Fitting a nanobody to an EssD-like domain

The surface this nanobody covers is a patch of beta strands and adjoining loops, where greasy side chains sit among charged ones. It belongs to the target, a type VII secretion system protein EssD-like domain-containing protein from Eubacteriales. All structures and outcomes here are computed rather than measured, so real binding may differ.

Target sequence: MITGTRYFNVEGMLPFENQVAEYIKRQKSNENRHVLYRVTPIYEGENLLASGVQMEAFSVEDKGEEICFNVYVYNVQPGVVINYATGESSLAQ

Starting nanobody: EVQLVESGGGLVQAGGSLRLSCVASGITISDNGLAWYRQPPGNERDWVATIYDDETYYADSVKGRFTVSRDNAKNTLYLQMNSLEPEDTATYYCWDAWAKIWGQGTLVTVSS

Predicted complex (target, then binder):
Amino acid sequence: MITGTRYFNVEGMLPFENQVAEYIKRQKSNENRHVLYRVTPIYEGENLLASGVQMEAFSVEDKGEEICFNVYVYNVQPGVVINYATGESSLAQ
Amino acid sequence: EVQLVESGGGLVQAGGSLRLSCVASGITISDNGLAWYRQPPGNERDWVATIYDDETYYADSVKGRFTVSRDNAKNTLYLQMNSLEPEDTATYYCWDAWAKIWGQGTLVTVSS
């Protein structure tokens, strides 16, 4: 898990994580569903904090019909200015 | 450029064995995006096997008979197929889910 804001974790990534979790939960007792899943942090230059993550997923049994996404989730917090080089933050006001 | 090249297919009698190879270039096989699929004549492509973080996963129809593995140094994915049955007759494909690329396929024919 990379360092990120609450907004990044809860409003950014969680909806996509939930898509995969719900797909697995809905499987019938005679199924064994599999999803390929990759999260890649994206850093600019030598910054200490990732600017965001790329989240990718693919449901193998149906060749991506139910789960097939490749999204960028920005590591931000509304109302907060973040210095990605150092990890410091302040209110935007 | 991303390329996946399958090989090792052929004609084999029921009960026999074959080993398929998928050589990847332009991607790193350890990224956990690779899987084996197969397309029986007149049918859709069906998932066969995947290796993910060195754990292996199989479709129920091949479990116990097929083994997926990889050699990261050669950037190659393998499928060892044992106890082959006529129902295993198909074109076998390597798929990379991240680049969304299929290989050209290799035909396996199992005669009774």

Numbering runs sequentially along each chain, not by an antibody scheme, and all mutations are in the nanobody. Its three binding loops all contribute initially: Asp31 in CDR1 forms a salt bridge with target Arg38, Tyr52 in CDR2 rests against target Leu36, and Trp98 in CDR3 lies across two strands.

1. What happens when Asn32Phe and Tyr57Phe put phenylalanines in CDR1 and CDR2? Predicted affinity is far lower than at the start. Asn32 grazes target Leu36 and Tyr57 leans on target His34, but the variant cannot be placed reliably, so its new contacts are unknown. The starting sequence remains the working design.

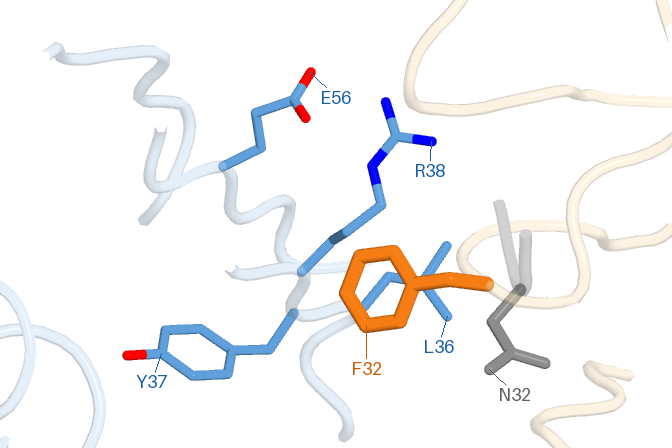
Asn32Phe is overlaid on the earlier pose, with the old side chain gray, the new one orange, and target residues, including Leu36 and Arg38, blue. Throughout, dashed lines are the polar contacts of just the one model drawn; only those that persist from model to model count as bonds in the text.

2. How do Gly33Leu, Glu55Ser and Lys100His, one in each loop, fare together? They underperform badly in silico. Originally, Gly33 brushes target Leu36, Lys100 brushes target Cys68, and Glu55 has no steady partner. No dependable pose emerges, though leucine may need room that glycine does not.

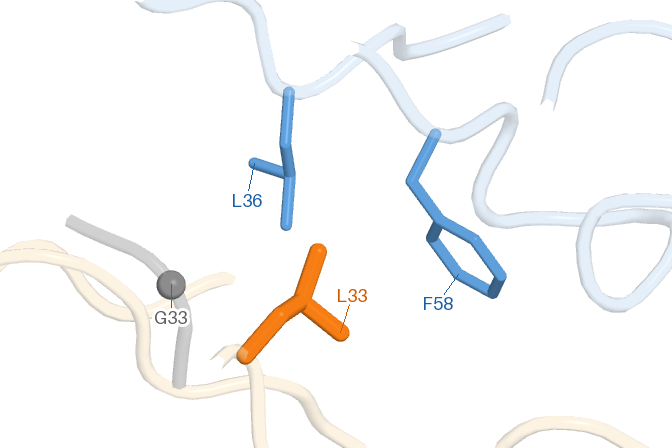
Gly33Leu is shown with target Leu36 and Phe58.

3. What about Asn32Met with Trp98Leu? The modelled interface deteriorates sharply, leaving the pose uncertain. Asn32 makes little contact, but Trp98 covers target Leu36, Tyr37, Arg38, Glu56 and Ala57. A branched leucine may be a poor substitute for that flat ring system.

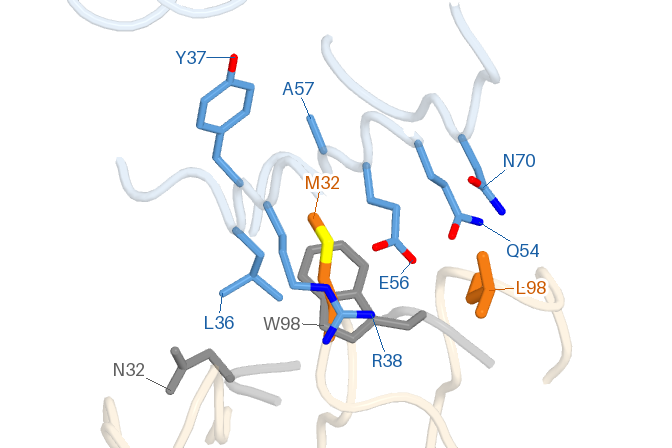
Trp98Leu and Asn32Met appear with target residues including Leu36, Arg38 and Glu56.

4. What comes of Tyr52Trp and Tyr57Trp in CDR2, plus Lys100Ser? Predicted affinity is much lower, with no trustworthy placement. In the working design, Tyr52 touches target Leu36 and hydrogen bonds to the backbone of target Tyr37, while Tyr57 meets target His34. Two larger rings may not fit these spaces.

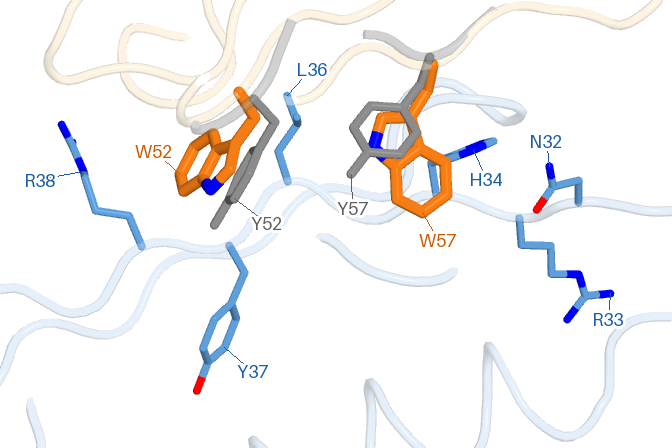
Tyr52Trp and Tyr57Trp are overlaid on the earlier pose near target His34, Leu36 and Tyr37.

5. How does the nanobody respond to Tyr57His, Ala97Tyr and Lys100Leu? It underperforms heavily in silico, and its new contacts cannot be assigned. Ala97 in CDR3 sets a single methyl group against target Phe58, so crowding by tyrosine is one possible cause.

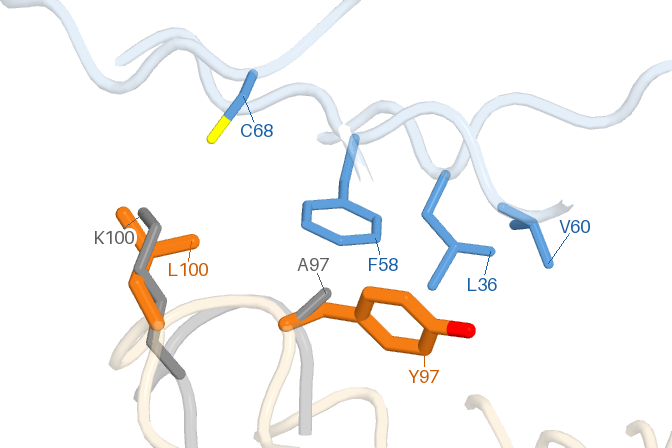
Ala97Tyr and Lys100Leu are drawn with target Leu36, Phe58, Val60 and Cys68.

6. What does pairing Asn32Glu with Tyr57Asn do? Predicted affinity is higher, and this becomes the working design. Position 32 now grazes target Arg38 instead of Leu36, plausibly helped by opposite charges, and the smaller Asn57 still meets target His34. Nearby, the binder's Asp31 gains a backbone hydrogen bond to target Arg38, and its Thr50 settles against target Leu36 and Val60. Binder Tyr52 gives up target Leu36 and the hydrogen bond to target Tyr37. Neither mutation can be credited alone.

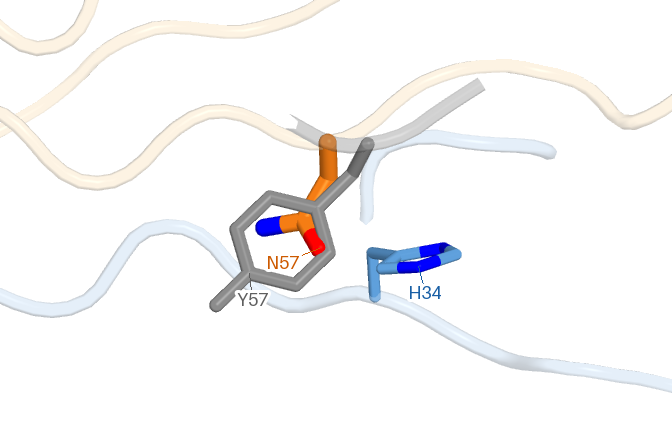
Tyr57Asn is shown beside target His34.

7. From this new base, what do Thr50Phe and Ala97Gln bring? The modelled interface deteriorates severely, with no clear pose. Thr50 in CDR2 nestles against target Leu36 and Val60, and Ala97 against target Phe58. Both replacements add bulk where the fit may already be close.

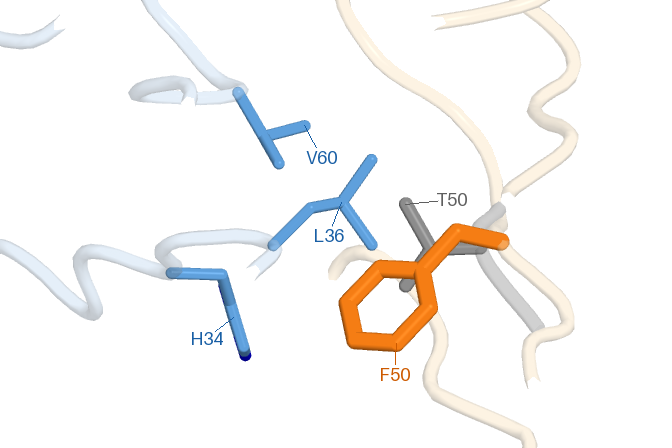
Thr50Phe appears with target His34, Leu36 and Val60.

8. What if Tyr52Val and Trp98Lys replace two aromatic residues? Predicted affinity is far lower, and the placement becomes unreliable. Both original rings lie against target Arg38. Removing them probably costs packing surface, and lysine would bring a positive charge near that arginine.

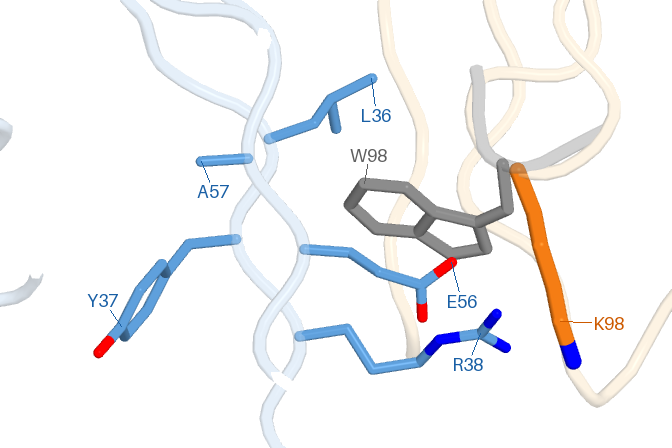
Trp98Lys is overlaid on the earlier pose near target Leu36, Arg38 and Glu56.

9. Where do Thr50Pro, Asn57Val and Ala97Trp lead? The variant greatly underperforms in silico and finds no convincing pose. The replaced residues together touch target His34, Leu36, Phe58 and Val60. Proline might distort the backbone, and tryptophan might overfill the space beside target Phe58.

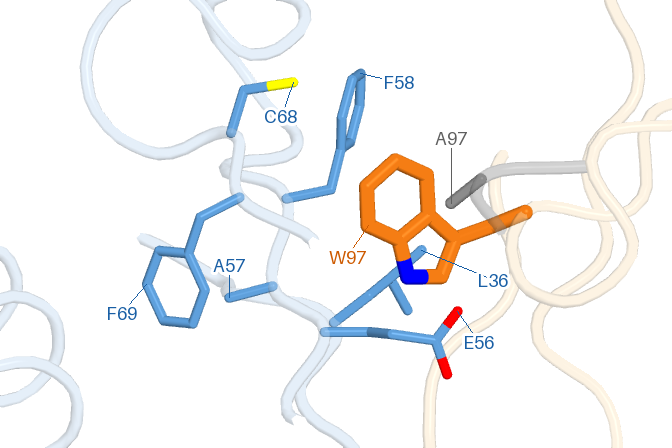
Ala97Trp is drawn with target residues including Leu36, Phe58 and Cys68.

10. What is the effect of Thr28Asp, Trp98Phe and Lys100Phe? The modelled interface improves, and all three are carried forward. Phe98 keeps the tryptophan's partners except target Ala57. Where Lys100 only skims target Cys68, Phe100 packs against both it and target Phe58, plausibly burying more nonpolar surface. The binder's Tyr52 and Ala97 also pick up target Leu36, while its Asp28 in CDR1, like the threonine before, has no steady contact. The individual contributions remain unresolved.

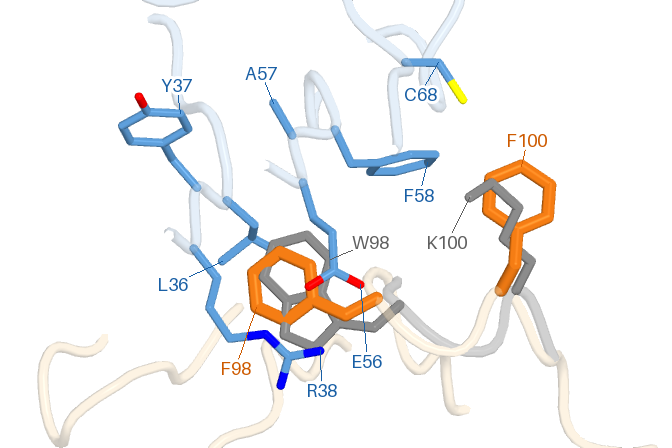
Trp98Phe and Lys100Phe appear with target residues including Leu36, Arg38, Phe58 and Cys68.

11. What happens when Glu32Asn, Asn57Tyr and Phe98Trp restore three starting residues? Predicted affinity is much lower, with no reliable pose. In the working design, Glu32 now forms a salt bridge with target Arg38, which neutral asparagine cannot make. Asp28 and Phe100 are apparently not enough without the other adopted mutations.

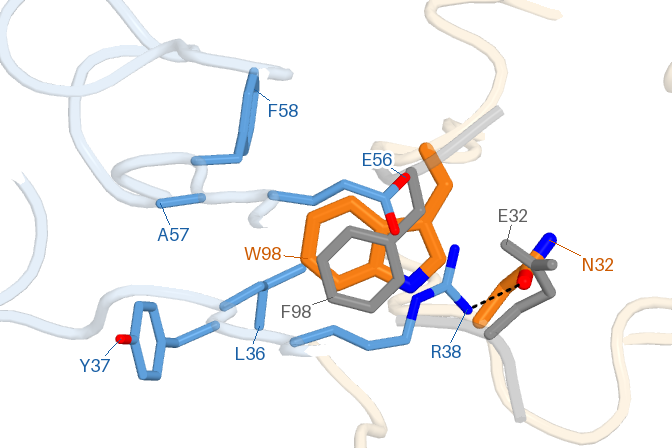
Phe98Trp and Glu32Asn are shown with target residues including Leu36, Arg38 and Phe58.

12. And Glu32Asn and Phe98Trp with Asn57Phe instead? This variant also falls far behind the working design in silico, its contacts unresolved. The ring offered to target His34 now lacks a hydroxyl, so that group alone is unlikely to explain the previous result.

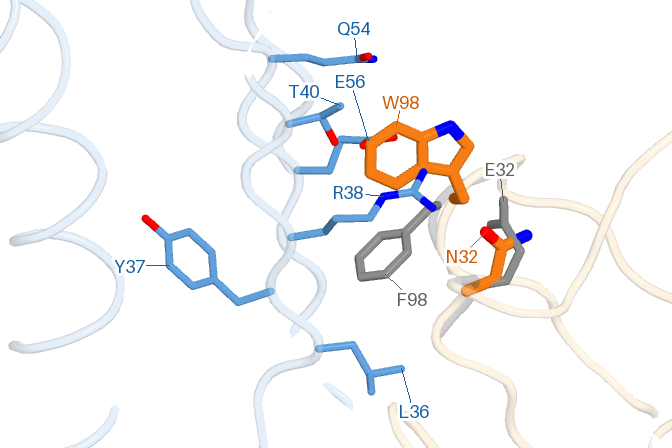
Phe98Trp and Glu32Asn are overlaid on the earlier pose near target Tyr37, Arg38 and Glu56.

13. How does Gly33Gln fare alongside Phe100Leu? The modelled interface deteriorates greatly, and the pose is uncertain. Glutamine may crowd the spot where Gly33 brushes target Leu36, while leucine may cover target Phe58 and Cys68 less well than a ring.

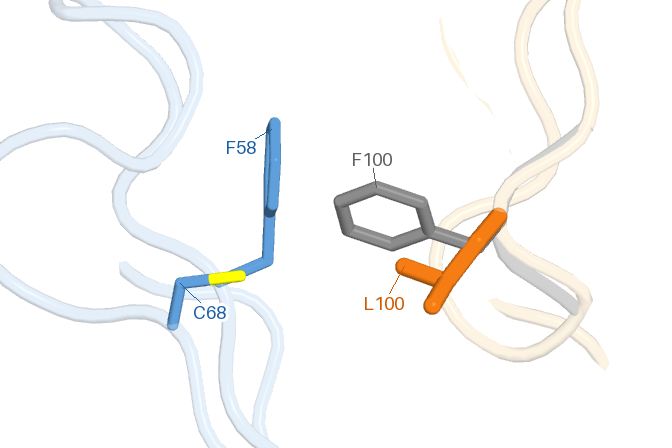
Phe100Leu is overlaid on the earlier pose beside target Phe58 and Cys68.

14. What follows from Gly33Pro, Glu55Arg and Phe98Trp? Predicted affinity is far lower, without a dependable placement. The old contacts explain little, since Gly33 and Glu55 hardly engage the target and earlier designs accommodate Trp98. Proline could be forcing CDR1 into a different shape.

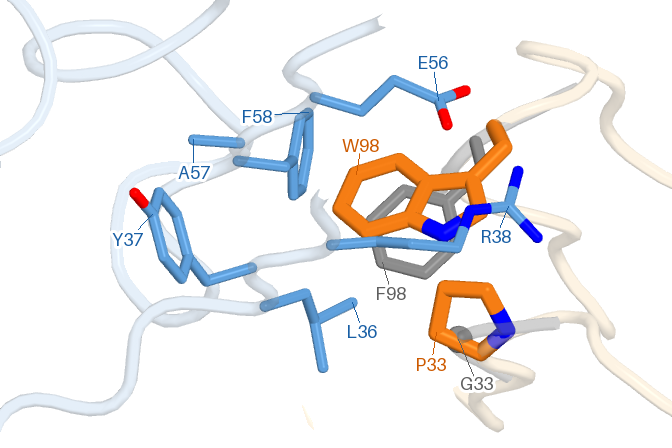
Phe98Trp and Gly33Pro are drawn with target residues including Leu36, Arg38 and Phe58.

15. What about Glu32Ser, Tyr52Gln and Ala97Arg? Together they underperform severely in silico, yielding no clear pose. They remove the acid paired with target Arg38, the ring against target Leu36 and Arg38, and the methyl against target Leu36 and Phe58. Any of these losses could matter.

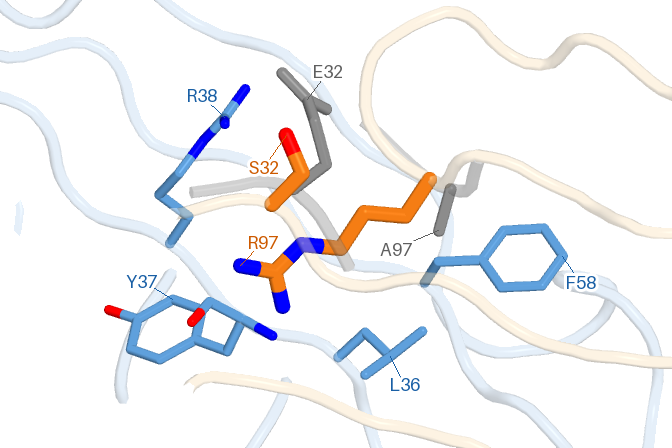
Ala97Arg and Glu32Ser are overlaid on the earlier pose near target Leu36, Arg38 and Phe58.

16. How do Leu34Gly, Phe98Leu and Phe100Tyr play out? The modelled interface deteriorates sharply, and new contacts cannot be read. Leu34 in CDR1 only grazes target Leu36 but may support its own loop. Meanwhile, position 98 loses its ring, and tyrosine adds a polar hydroxyl to the one facing target Phe58 and Cys68.

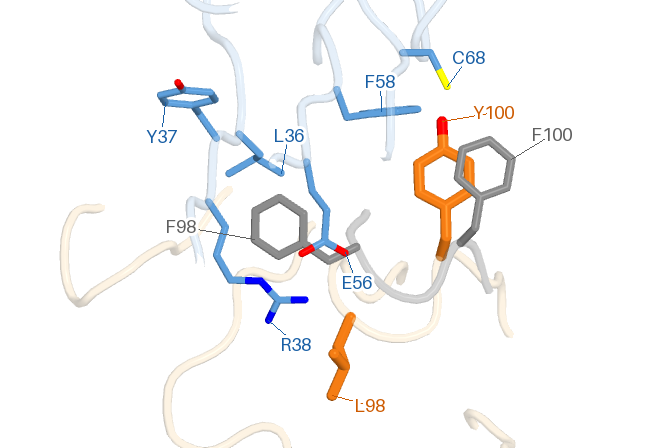
Phe100Tyr and Phe98Leu are overlaid on the earlier pose near target Arg38, Phe58 and Cys68.

17. What does Asp31Val do together with Phe98Leu? Predicted affinity is much lower, with an unsettled pose. Asp31 makes a backbone hydrogen bond to target Arg38, and valine removes a negative charge nearby. Every variant with Leu98 so far fares poorly, suggesting that the strands beneath prefer a ring, although leucine never comes alone.

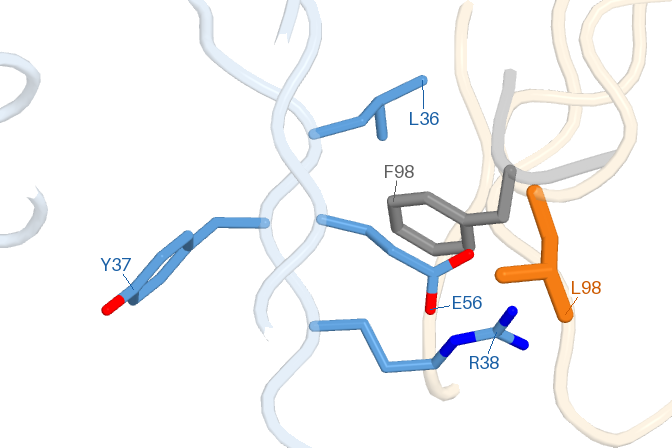
Phe98Leu is overlaid on the earlier pose with target Leu36, Tyr37, Arg38 and Glu56.

18. What if Glu32Gln accompanies Asn57Val? The pair underperforms by a wide margin in silico and cannot be placed reliably. Glutamine resembles glutamate in shape but cannot form its salt bridge with target Arg38. That points to charge, though swapping asparagine for valine beside target His34 could also be responsible.

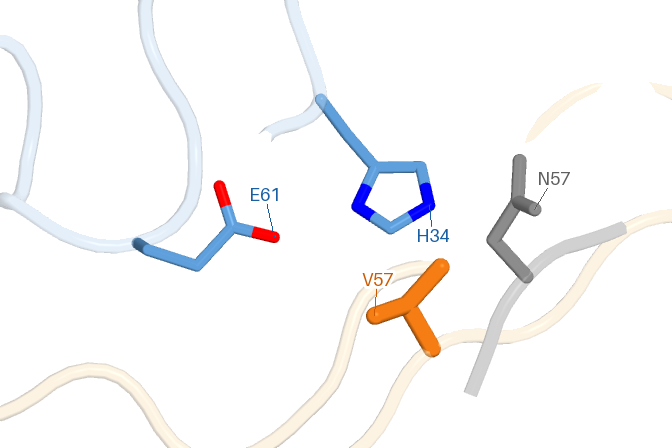
Asn57Val is shown with target His34 and Glu61.

19. What results from Asp31Glu, Asn57Leu and Ala97Gly? Predicted affinity is far lower, with no trustworthy pose. The acid by target Arg38 lengthens, the amide by target His34 turns greasy, and the methyl against target Leu36 and Phe58 disappears. Even modest changes may upset this fit when combined.

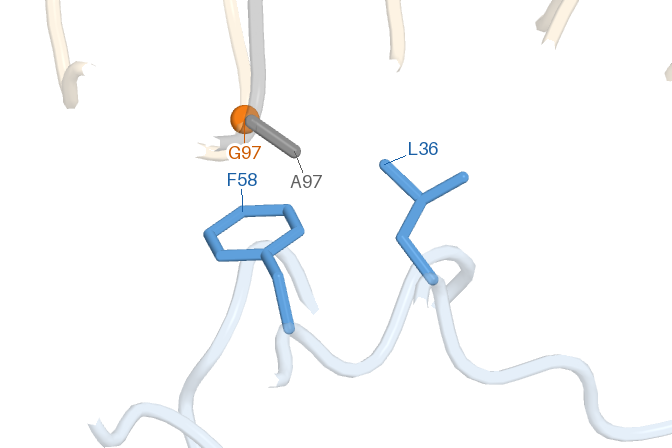
Ala97Gly appears with target Leu36 and Phe58.

The best design overall is variant 10, which carries Thr28Asp, Asn32Glu, Tyr57Asn, Trp98Phe and Lys100Phe. It far outperforms the starting nanobody in silico, though its interface is predicted with only moderate confidence.

Final nanobody: EVQLVESGGGLVQAGGSLRLSCVASGIDISDEGLAWYRQPPGNERDWVATIYDDETNYADSVKGRFTVSRDNAKNTLYLQMNSLEPEDTATYYCWDAFAFIWGQGTLVTVSS

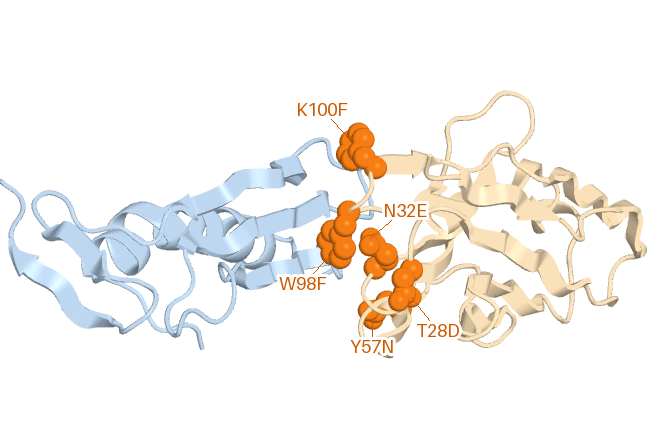
The whole final complex shows the target in pale blue and the binder in pale orange, with side chains that differ from the start as orange spheres.

The predictions favor a binder that covers the target's nonpolar strand residues and offers acids to its Arg38. In CDR3, that means Phe98 across target Leu36, Tyr37, Arg38 and Glu56, Phe100 against target Phe58 and Cys68, and a small Ala97 joining Trp95 on target Phe58. In CDR1, Asp31 and Glu32 engage the arginine. In CDR2, compact Thr50 and aromatic Tyr52 cover target Leu36, with a small, polar Asn57 beside target His34. The binder's framework residues Tyr37, Arg45 and Trp47, never varied, hold the target loop from Val60 to Lys63.

The predictions disfavor variants that replace the binder's Gly33 or Ala97, put a ring at position 50, neutralize Glu32, make Asn57 greasy or aromatic, or remove the rings at positions 52, 98 and 100. Because every variant combines mutations, these preferences are inferred from combinations and remain untested one residue at a time.